# Reshaping a nanobody against an NlpC/P60 protein

The starting design is a 119-residue nanobody whose CDR loops rest across helix, strand and loop residues of its target, a bacterial NlpC/P60 domain-containing protein. All structures and binding outcomes here are computed predictions, not experimental measurements.

Target sequence: MKRLNNMEASGISREEKIKKLIETAVSLIGRPYEYGAYLNPAADKKIAFDCSSFIQYIFGKVGMELPRSTILQAAAPGKEVSGKTGDEMMPGDVIFFEGNIGHYRHDLFPGRKIFVGHAGLFIGNNRIIHATNNVSVSGVVGQFLNELPAPPYNIVLIKRFF

Starting nanobody: EVQLVESGGGLVQPGGSLRLSCAASGFFLIVYDMSWVRQAPGKGLEWIGRIDMLGITKYNPSLKSLVTISRDNSKNTLYLQMNSLRAEDTATYYCARIDERYGRHFDIWGQGTTVTVSS

Predicted complex (target, then binder):
């Protein structure tokens, strides 16, 4: 008798996890944005997201439990993707954008000036999916990464969690 | 290895219908805008239409009433439905991937499948 979730983490290839991650993210396009939204298993009908609950939800679908807050997601174990080391972004990478209010988190990033205010999923082909709310765009949306305005979309960290 | 393989071509009578398939491997179809393009014998390439990751389509206005593009992401397969076929629709039909990393262009093509509309 089956007792585990529909996806067995040890039996699923990295590519299958990435495919499922992207498919889940795309299926959520159009869902509304709600600041402070969180996952509630008892109220599974919740269809709104903020940037970090969106990331938490989609990674949960592939068996990876990430923290609720954006800054803790940025600090979670994973490979840091950097152009300075010659790394290229790949589908499944999480892009973290600079925050506008707050303090650098030297407790989480010793010796670095990192404060994170937003996050999104890179799906390849110059595309990002994220839950966002600004004057032009609200909800879970897909956008071309190179067309995002900076500010407020200044990239400060990119993470590859699997 | 990145690959597109068309199938479903063949001989069809005028007024008939045909559904072409394009099987994708080596990449996730949903991440790319995809197009169908055709080439009649002795002629240049003619764009038929495209489908984006949300399933929203855009068509060549001259062909809009005759064709429908769809896809099945679980099978990583793109489709072209053609109706009311005419002799001038005789062509080799290609699916093509649109790359957006360095500007928009077709970067991967299938080998094509031939449709012949004849009595």

Numbering runs sequentially along each chain, without an antibody scheme. In CDR1, Phe28 lies against target Ile18, Lys19 and Ile22, Ile30 against target Val26, and Val31 against target Ile22, Ile123 and Gly124. Binder Tyr32 meets target Asn125, and Leu54 in CDR2 meets target Ile29. Glu100 in CDR3 touches target Asn125 and Phe144 and, like binder Asp33, forms a salt bridge with target Arg127.

Each trial alters the baseline, the best design so far.

## Trial 1: Val31→Ile + Met53→Leu + Asp99→Asn

Problem: What do three conservative substitutions, one per CDR, do?

Solution: They are predicted to diminish binding. In the baseline, Val31 makes a backbone hydrogen bond to target Arg127, Met53 grazes the surface around target Ile123, and Asp99 brushes target Asn125. The variant cannot be placed reliably, so its contacts offer no explanation.

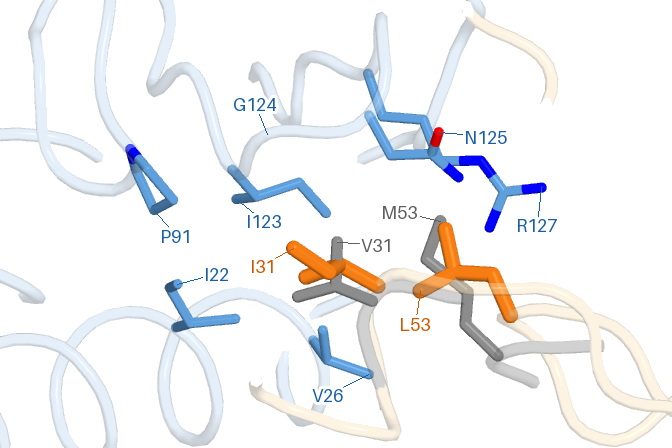
Val31→Ile + Met53→Leu near target Ile22, Val26, Ile123 and Arg127, with old side chains gray, new ones orange and target residues blue. Dashes in these pictures mark polar contacts in a single prediction; some don't hold up in repeat predictions, and the text doesn't count them.

## Trial 2: Leu54→Asp + Asp99→Met + Arg101→Gly

Problem: What if CDR2 gains a charge while CDR3 gives up two?

Solution: The predicted effect is strongly negative, and no dependable complex emerges. Asp99 and Arg101 only skim target Asn125, whereas Leu54 rests on target Ile29. A carboxylate plausibly suits that hydrophobic neighbor poorly, though the substitutions cannot be separated.

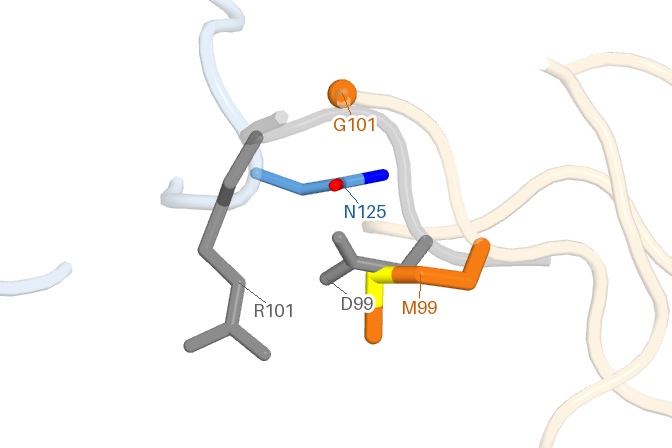
Arg101→Gly + Asp99→Met beside target Asn125.

## Trial 3: Phe28→Asn + Met53→Val + Asp99→Thr

Problem: How does the design respond to a small amide at 28 and branched side chains at 53 and 99?

Solution: Predicted binding diminishes sharply, leaving the nanobody's position uncertain. Of the replaced residues, only Phe28 makes substantial contact. Asparagine probably cannot cover target Ile18 and Ile22 as the ring does, although the other substitutions may contribute.

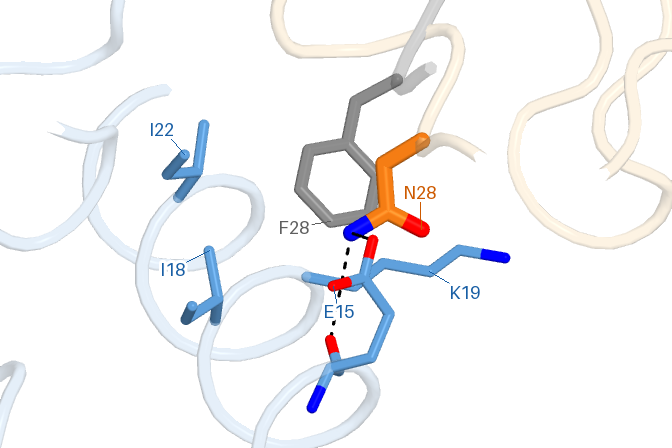
Phe28→Asn beside target Glu15, Ile18, Lys19 and Ile22.

## Trial 4: Phe28→Leu + Met53→Trp

Problem: What happens when CDR1 loses an aromatic side chain and CDR2 acquires one?

Solution: The pair is predicted to diminish binding, again without a trustworthy placement. Leucine offers the target helix less surface than phenylalanine, and tryptophan may be too bulky near target Ile29 and Arg127. The starting design remains the baseline.

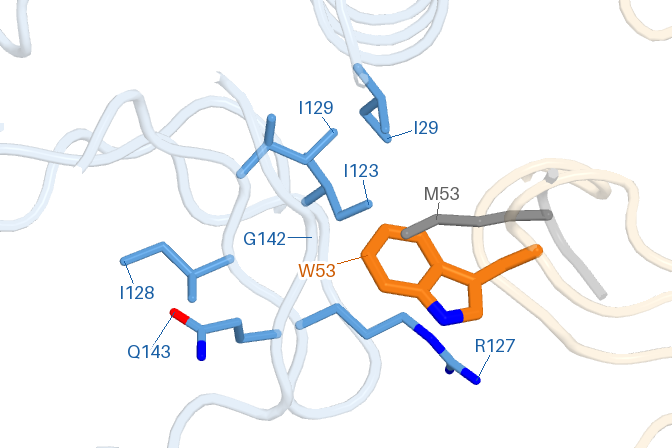
Met53→Trp near target Ile29, Ile123, Arg127 and Gly142.

## Trial 5: Met53→Ile + Leu54→Val

Problem: How do two neighboring beta-branched side chains fare in CDR2?

Solution: They are predicted to boost binding, and both enter the baseline. Where methionine makes only glancing contact, Ile53 settles against target Arg127, while Val54 still meets target Ile29. These less flexible side chains may seat the loop better.

Elsewhere, binder Ile30 reaches target Glu23, and binder Ile98 and Glu100 gain backbone hydrogen bonds to target Asn125 and Asn126, respectively. Binder Val31 gives up its contact with target Gly124 and its bond to Arg127.

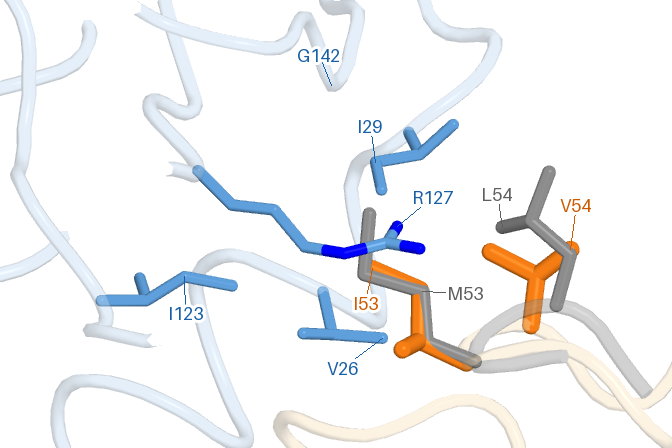
Met53→Ile + Leu54→Val near target Val26, Ile29 and Arg127.

## Trial 6: Phe28→Trp + Gly55→Ala

Problem: What follows from a larger ring at 28 and an added methyl at 55?

Solution: The predicted effect is positive, and both substitutions are carried forward. Trp28 covers target Glu15, Ile18, Lys19 and Ile22, as Phe28 does by this stage, and Ala55, like glycine, makes no lasting contact. The broader indole may cover the helix more fully, or alanine may stiffen CDR2. The gain comes although binder Glu100 loses its salt bridge to target Arg127.

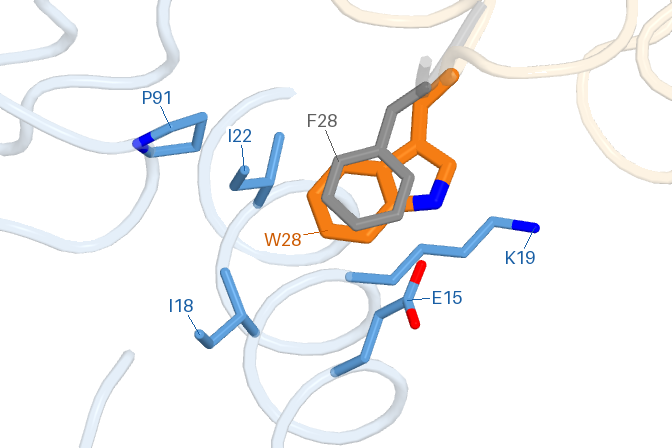
Phe28→Trp beside target Glu15, Ile18, Lys19, Ile22 and Pro91.

## Trial 7: Trp28→Phe + Glu100→Gln

Problem: What if phenylalanine returns to 28 while the acid at 100 becomes an amide?

Solution: Binding is predicted to diminish greatly. Phe28 touches the same helix residues as tryptophan. Gln100 keeps target Phe144 and hydrogen-bonds to Arg127, but loses the backbone bonds to Asn125 and Asn126. Binder Arg101 picks up target Asn126 and Asn146, suggesting a CDR3 shift that does not repay the losses.

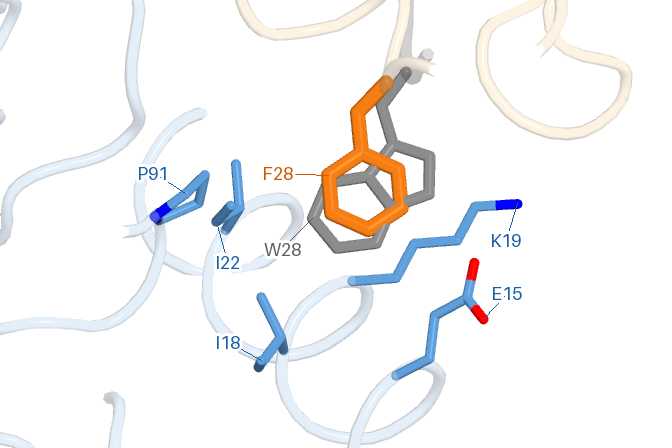
Trp28→Phe beside target Glu15, Ile18, Lys19 and Ile22.

## Trial 8: Ile30→Phe + Val31→Ile + Ile53→Met

Problem: How does a bulkier CDR1 combine with methionine back at 53?

Solution: The predicted effect is strongly negative. Phe30 adds target Lys19 and Ile22 to its contacts, while Ile31 leaves target Ile22 and Ile123 for a backbone bond to Arg127. Met53 moves from target Arg127 to Val26 and Ile123, and CDR3 loses much of its hold on target Asn125. Extra contact with the helix may come at the expense of the fit elsewhere.

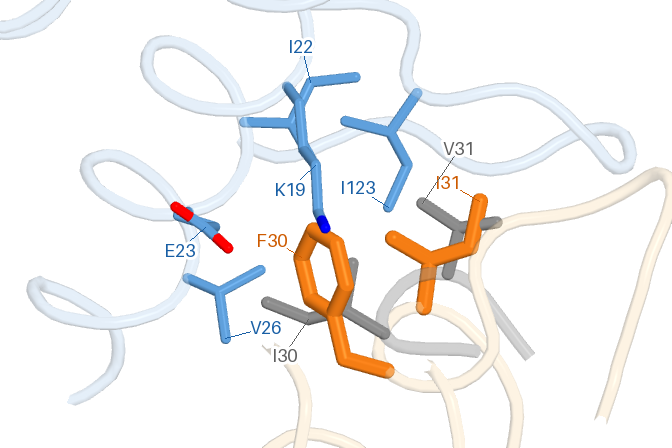
Ile30→Phe + Val31→Ile near target Lys19, Ile22, Glu23, Val26 and Ile123.

## Trial 9: Trp28→Gln + Arg101→Ser

Problem: What do smaller, neutral polar residues do at 28 and 101?

Solution: They are predicted to diminish binding substantially. Of tryptophan's partners on the target helix, Gln28 retains only Lys19. Ser101 merely grazes target Asn125, which the baseline's Arg101 leans on. Uncovering target Ile18 and Ile22 is a likely cost, though both substitutions remove contact.

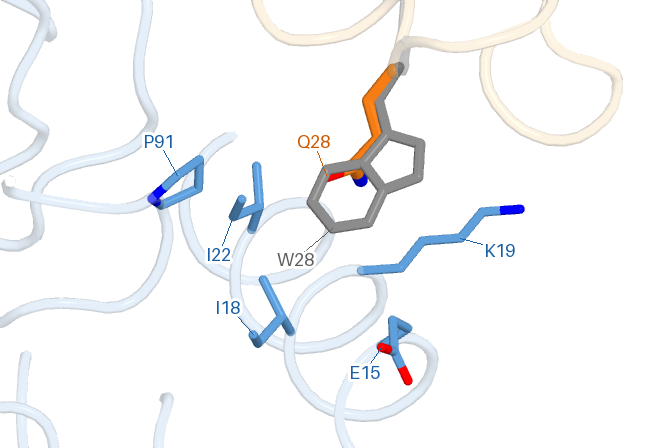
Trp28→Gln beside target Glu15, Ile18, Lys19 and Ile22.

## Trial 10: Tyr32→Trp + Glu100→Leu

Problem: What happens when target Asn125 gets more hydrophobic neighbors?

Solution: The predicted effect is large and negative. Trp32 still meets target Asn125, and Leu100 preserves glutamate's packing and backbone bonds, but binder Ile98 loses its bond to Asn125. So modest a change explains little; the polar target loop may prefer a charged neighbor.

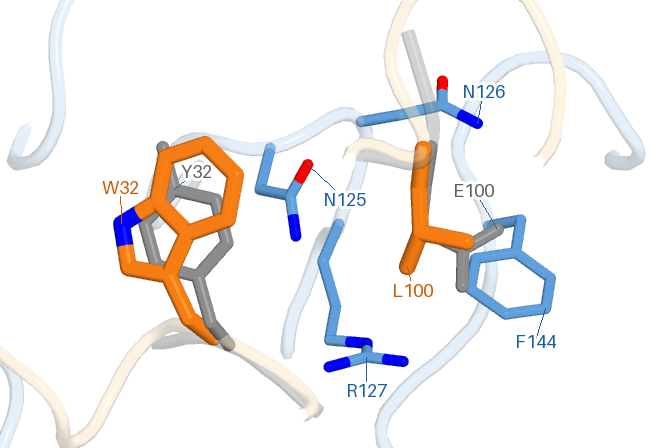
Glu100→Leu + Tyr32→Trp near target Asn125, Asn126, Arg127 and Phe144.

## Trial 11: Asp99→Gln + Glu100→Gln + Arg104→Met

Problem: How does CDR3 behave with three charges neutralized?

Solution: This combination is predicted to diminish binding. Position 99 remains peripheral, and Met104 gives up arginine's faint touch on target Phe144. Gln100 keeps Phe144 but parts from target Asn125 and Asn126, while binder Ile98 and Arg101 also lose their hold on Asn125. Withdrawal from that loop probably contributes.

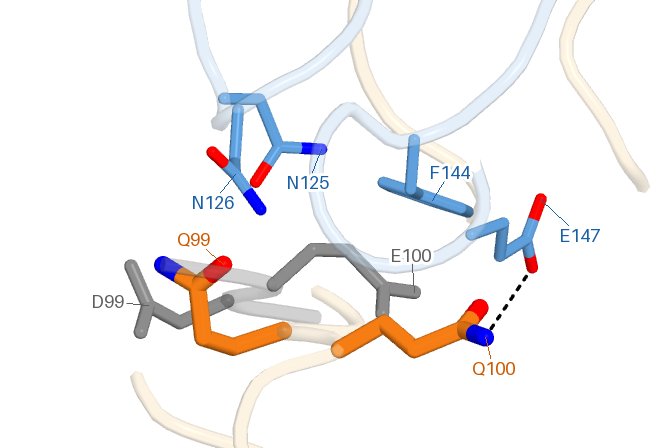
Glu100→Gln + Asp99→Gln near target Asn125, Asn126, Phe144 and Glu147.

## Trial 12: Ile53→Leu + Glu100→Ile

Problem: What comes of moving the branch point at 53 and placing isoleucine at 100?

Solution: Predicted binding diminishes steeply. Leu53 maintains the contact with target Arg127. Ile100 lies against target Asn125, Asn126 and Phe144 without glutamate's backbone bonds, and binder Arg101 slips off Asn125. Nonpolar contact seems a poor replacement here, though Leu53 may share the cost.

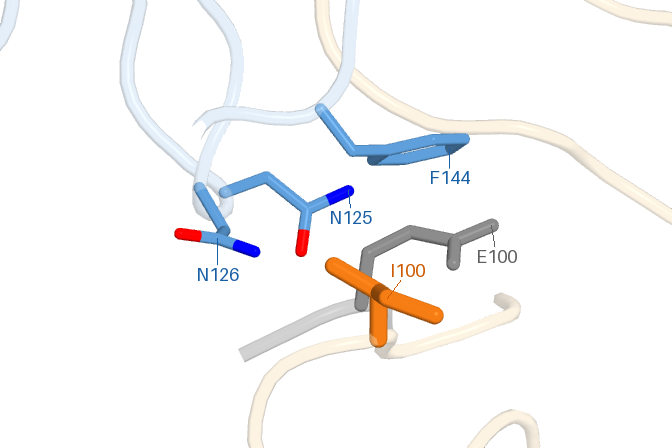
Glu100→Ile beside target Asn125, Asn126 and Phe144.

## Trial 13: Ile30→His + Glu100→His

Problem: What does histidine do in place of a hydrophobic residue and an acid?

Solution: The predicted effect is heavily negative. His30 keeps target Glu23 but trades Val26 for Lys19, and binder Val31 loses target Ile22. His100 retains target Asn125 and Phe144 but lacks the backbone bond to Asn126. Both reduced hydrophobic packing and the missing carboxylate could matter.

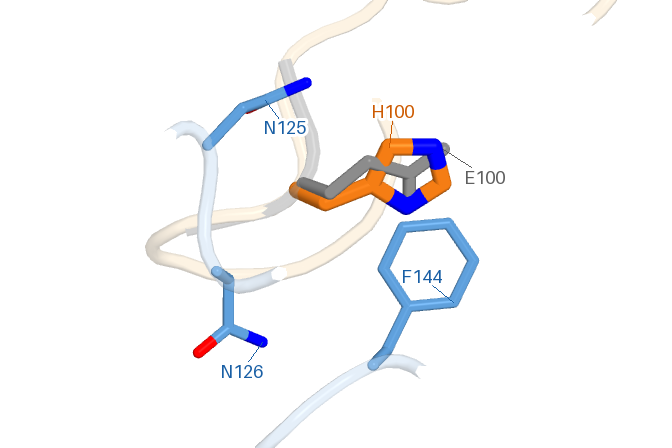
Glu100→His beside target Asn125, Asn126 and Phe144.

## Trial 14: Ile53→Met + Asp99→Asn + Glu100→Leu

Problem: What if methionine at 53 accompanies the removal of two adjacent acids?

Solution: Binding is predicted to diminish greatly. In the baseline, Ile53 rests on target Arg127 and Glu100 engages target Asn125, Asn126 and Phe144, so the variant may disturb both areas at once. It has no convincing bound arrangement in which to check this.

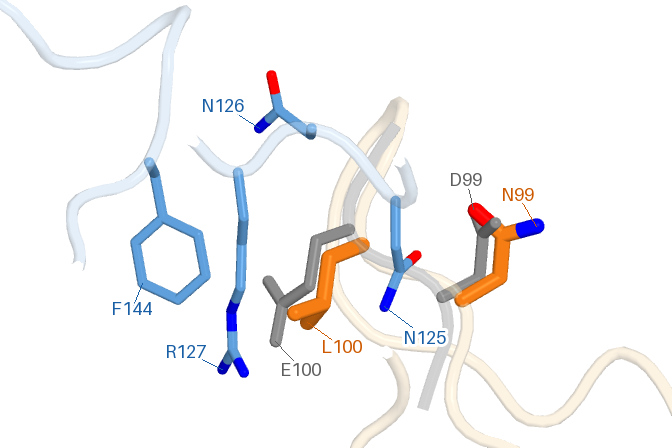
Glu100→Leu + Asp99→Asn near target Asn125, Asn126, Arg127 and Phe144.

## Trial 15: Val31→Ile + Asp99→Asn + Phe106→Tyr

Problem: What results from an extra carbon at 31, an amide at 99 and a hydroxyl at 106?

Solution: Together they are predicted to boost binding, and all three join the baseline. Ile31 keeps valine's partners, target Ile22 and Ile123, perhaps filling the space better. Asn99 still only brushes target Asn125, position 106 has no persistent contact before or after, and binder Arg101 loses its packing against Asn125.

The contacts do not explain the gain. Ile31 and Asn99 also appear in trial 1, so a rejected combination need not rule out its members.

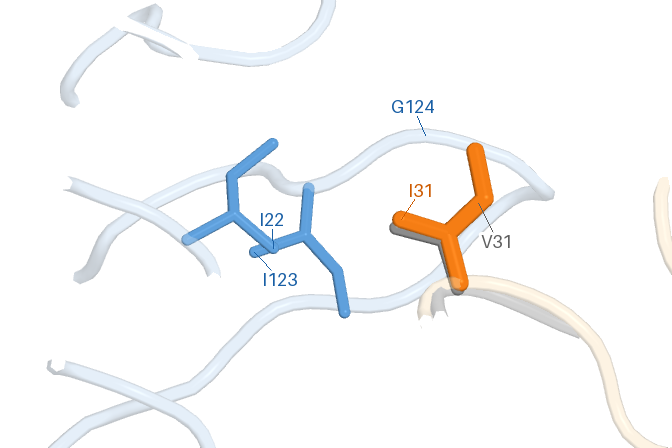
Val31→Ile beside target Ile22, Ile123 and Gly124.

## Trial 16: Ile30→Leu + Glu100→Leu

Problem: How does this baseline take leucine at both 30 and 100?

Solution: The predicted effect is strongly negative. Leu30 adds target Ile22 to Glu23 and Val26. Leu100 matches glutamate's current contacts, bonding through the backbone to target Asn125 and touching Asn125 and Phe144. Contacts alone do not account for the drop; the lost charge or the altered shape at 30 might.

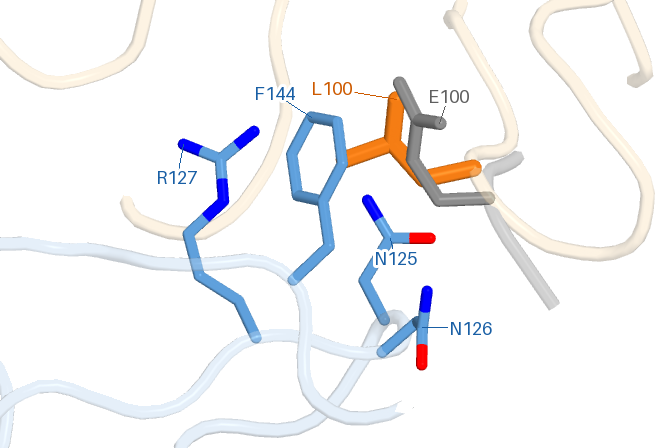
Glu100→Leu near target Asn125, Asn126, Arg127 and Phe144.

## Trial 17: Trp28→Phe + Ala55→Gly + Glu100→Asn

Problem: What happens when 28 and 55 revert and 100 becomes a short amide?

Solution: The set is predicted to diminish binding sharply. Phe28 keeps target Glu15 and Lys19 but loses Ile18 and Ile22, and position 55 still lacks a stable partner. Asn100 retains target Phe144 and the backbone bond to Asn125, but no longer packs against Asn125. Thinner packing in both regions is a plausible cause.

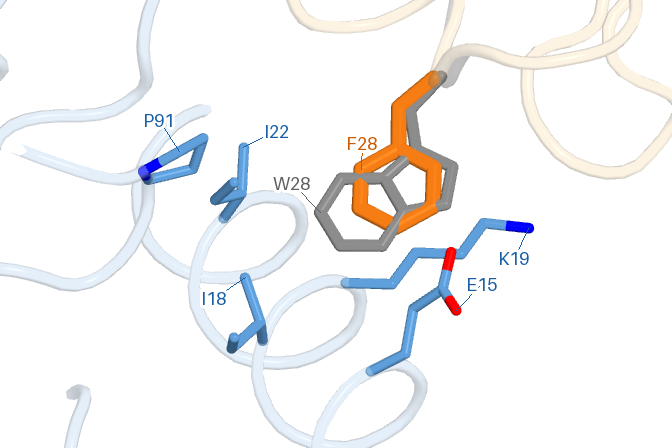
Trp28→Phe beside target Glu15, Ile18, Lys19 and Ile22.

## The final design

The best design comes from trial 15 and carries Phe28→Trp + Val31→Ile + Met53→Ile + Leu54→Val + Gly55→Ala + Asp99→Asn + Phe106→Tyr. It is predicted to bind far better than the start, with a confidently modelled interface.

Final nanobody: EVQLVESGGGLVQPGGSLRLSCAASGFWLIIYDMSWVRQAPGKGLEWIGRIDIVAITKYNPSLKSLVTISRDNSKNTLYLQMNSLRAEDTATYYCARINERYGRHYDIWGQGTTVTVSS

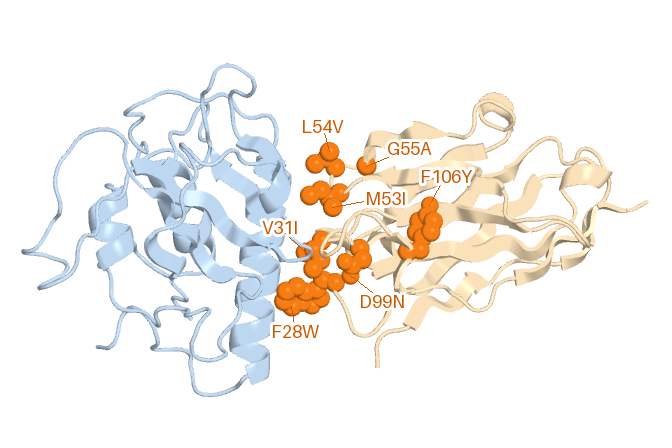
The whole final complex, with the target pale blue, the binder pale orange and side chains that differ from the start as orange spheres.

## What this target wants from a binder

The predictions favor hydrophobic cover from CDR1: a large aromatic, Trp28, over target Ile18 and Ile22, with aliphatic Ile30 on target Glu23 and Val26, and Ile31 on target Ile22 and Ile123. In CDR2 they favor compact, beta-branched residues, with Ile53 against target Arg127 and Val54 against target Ile29.

On the polar side, the favored design pairs Asp33 with target Arg127 and surrounds target Asn125 with Tyr32 and backbone hydrogen bonds from Ile98 and Glu100. Glutamate appears preferred at 100 even without its salt bridge: every variant replacing it has diminished predicted binding, although each carries other substitutions too.

With the same caution, the predictions argue against small polar residues at 28, rings at 30 or 53, and an acid at 54. They also discourage adding contact with the target helix at the cost of CDR3's hold on target Asn125.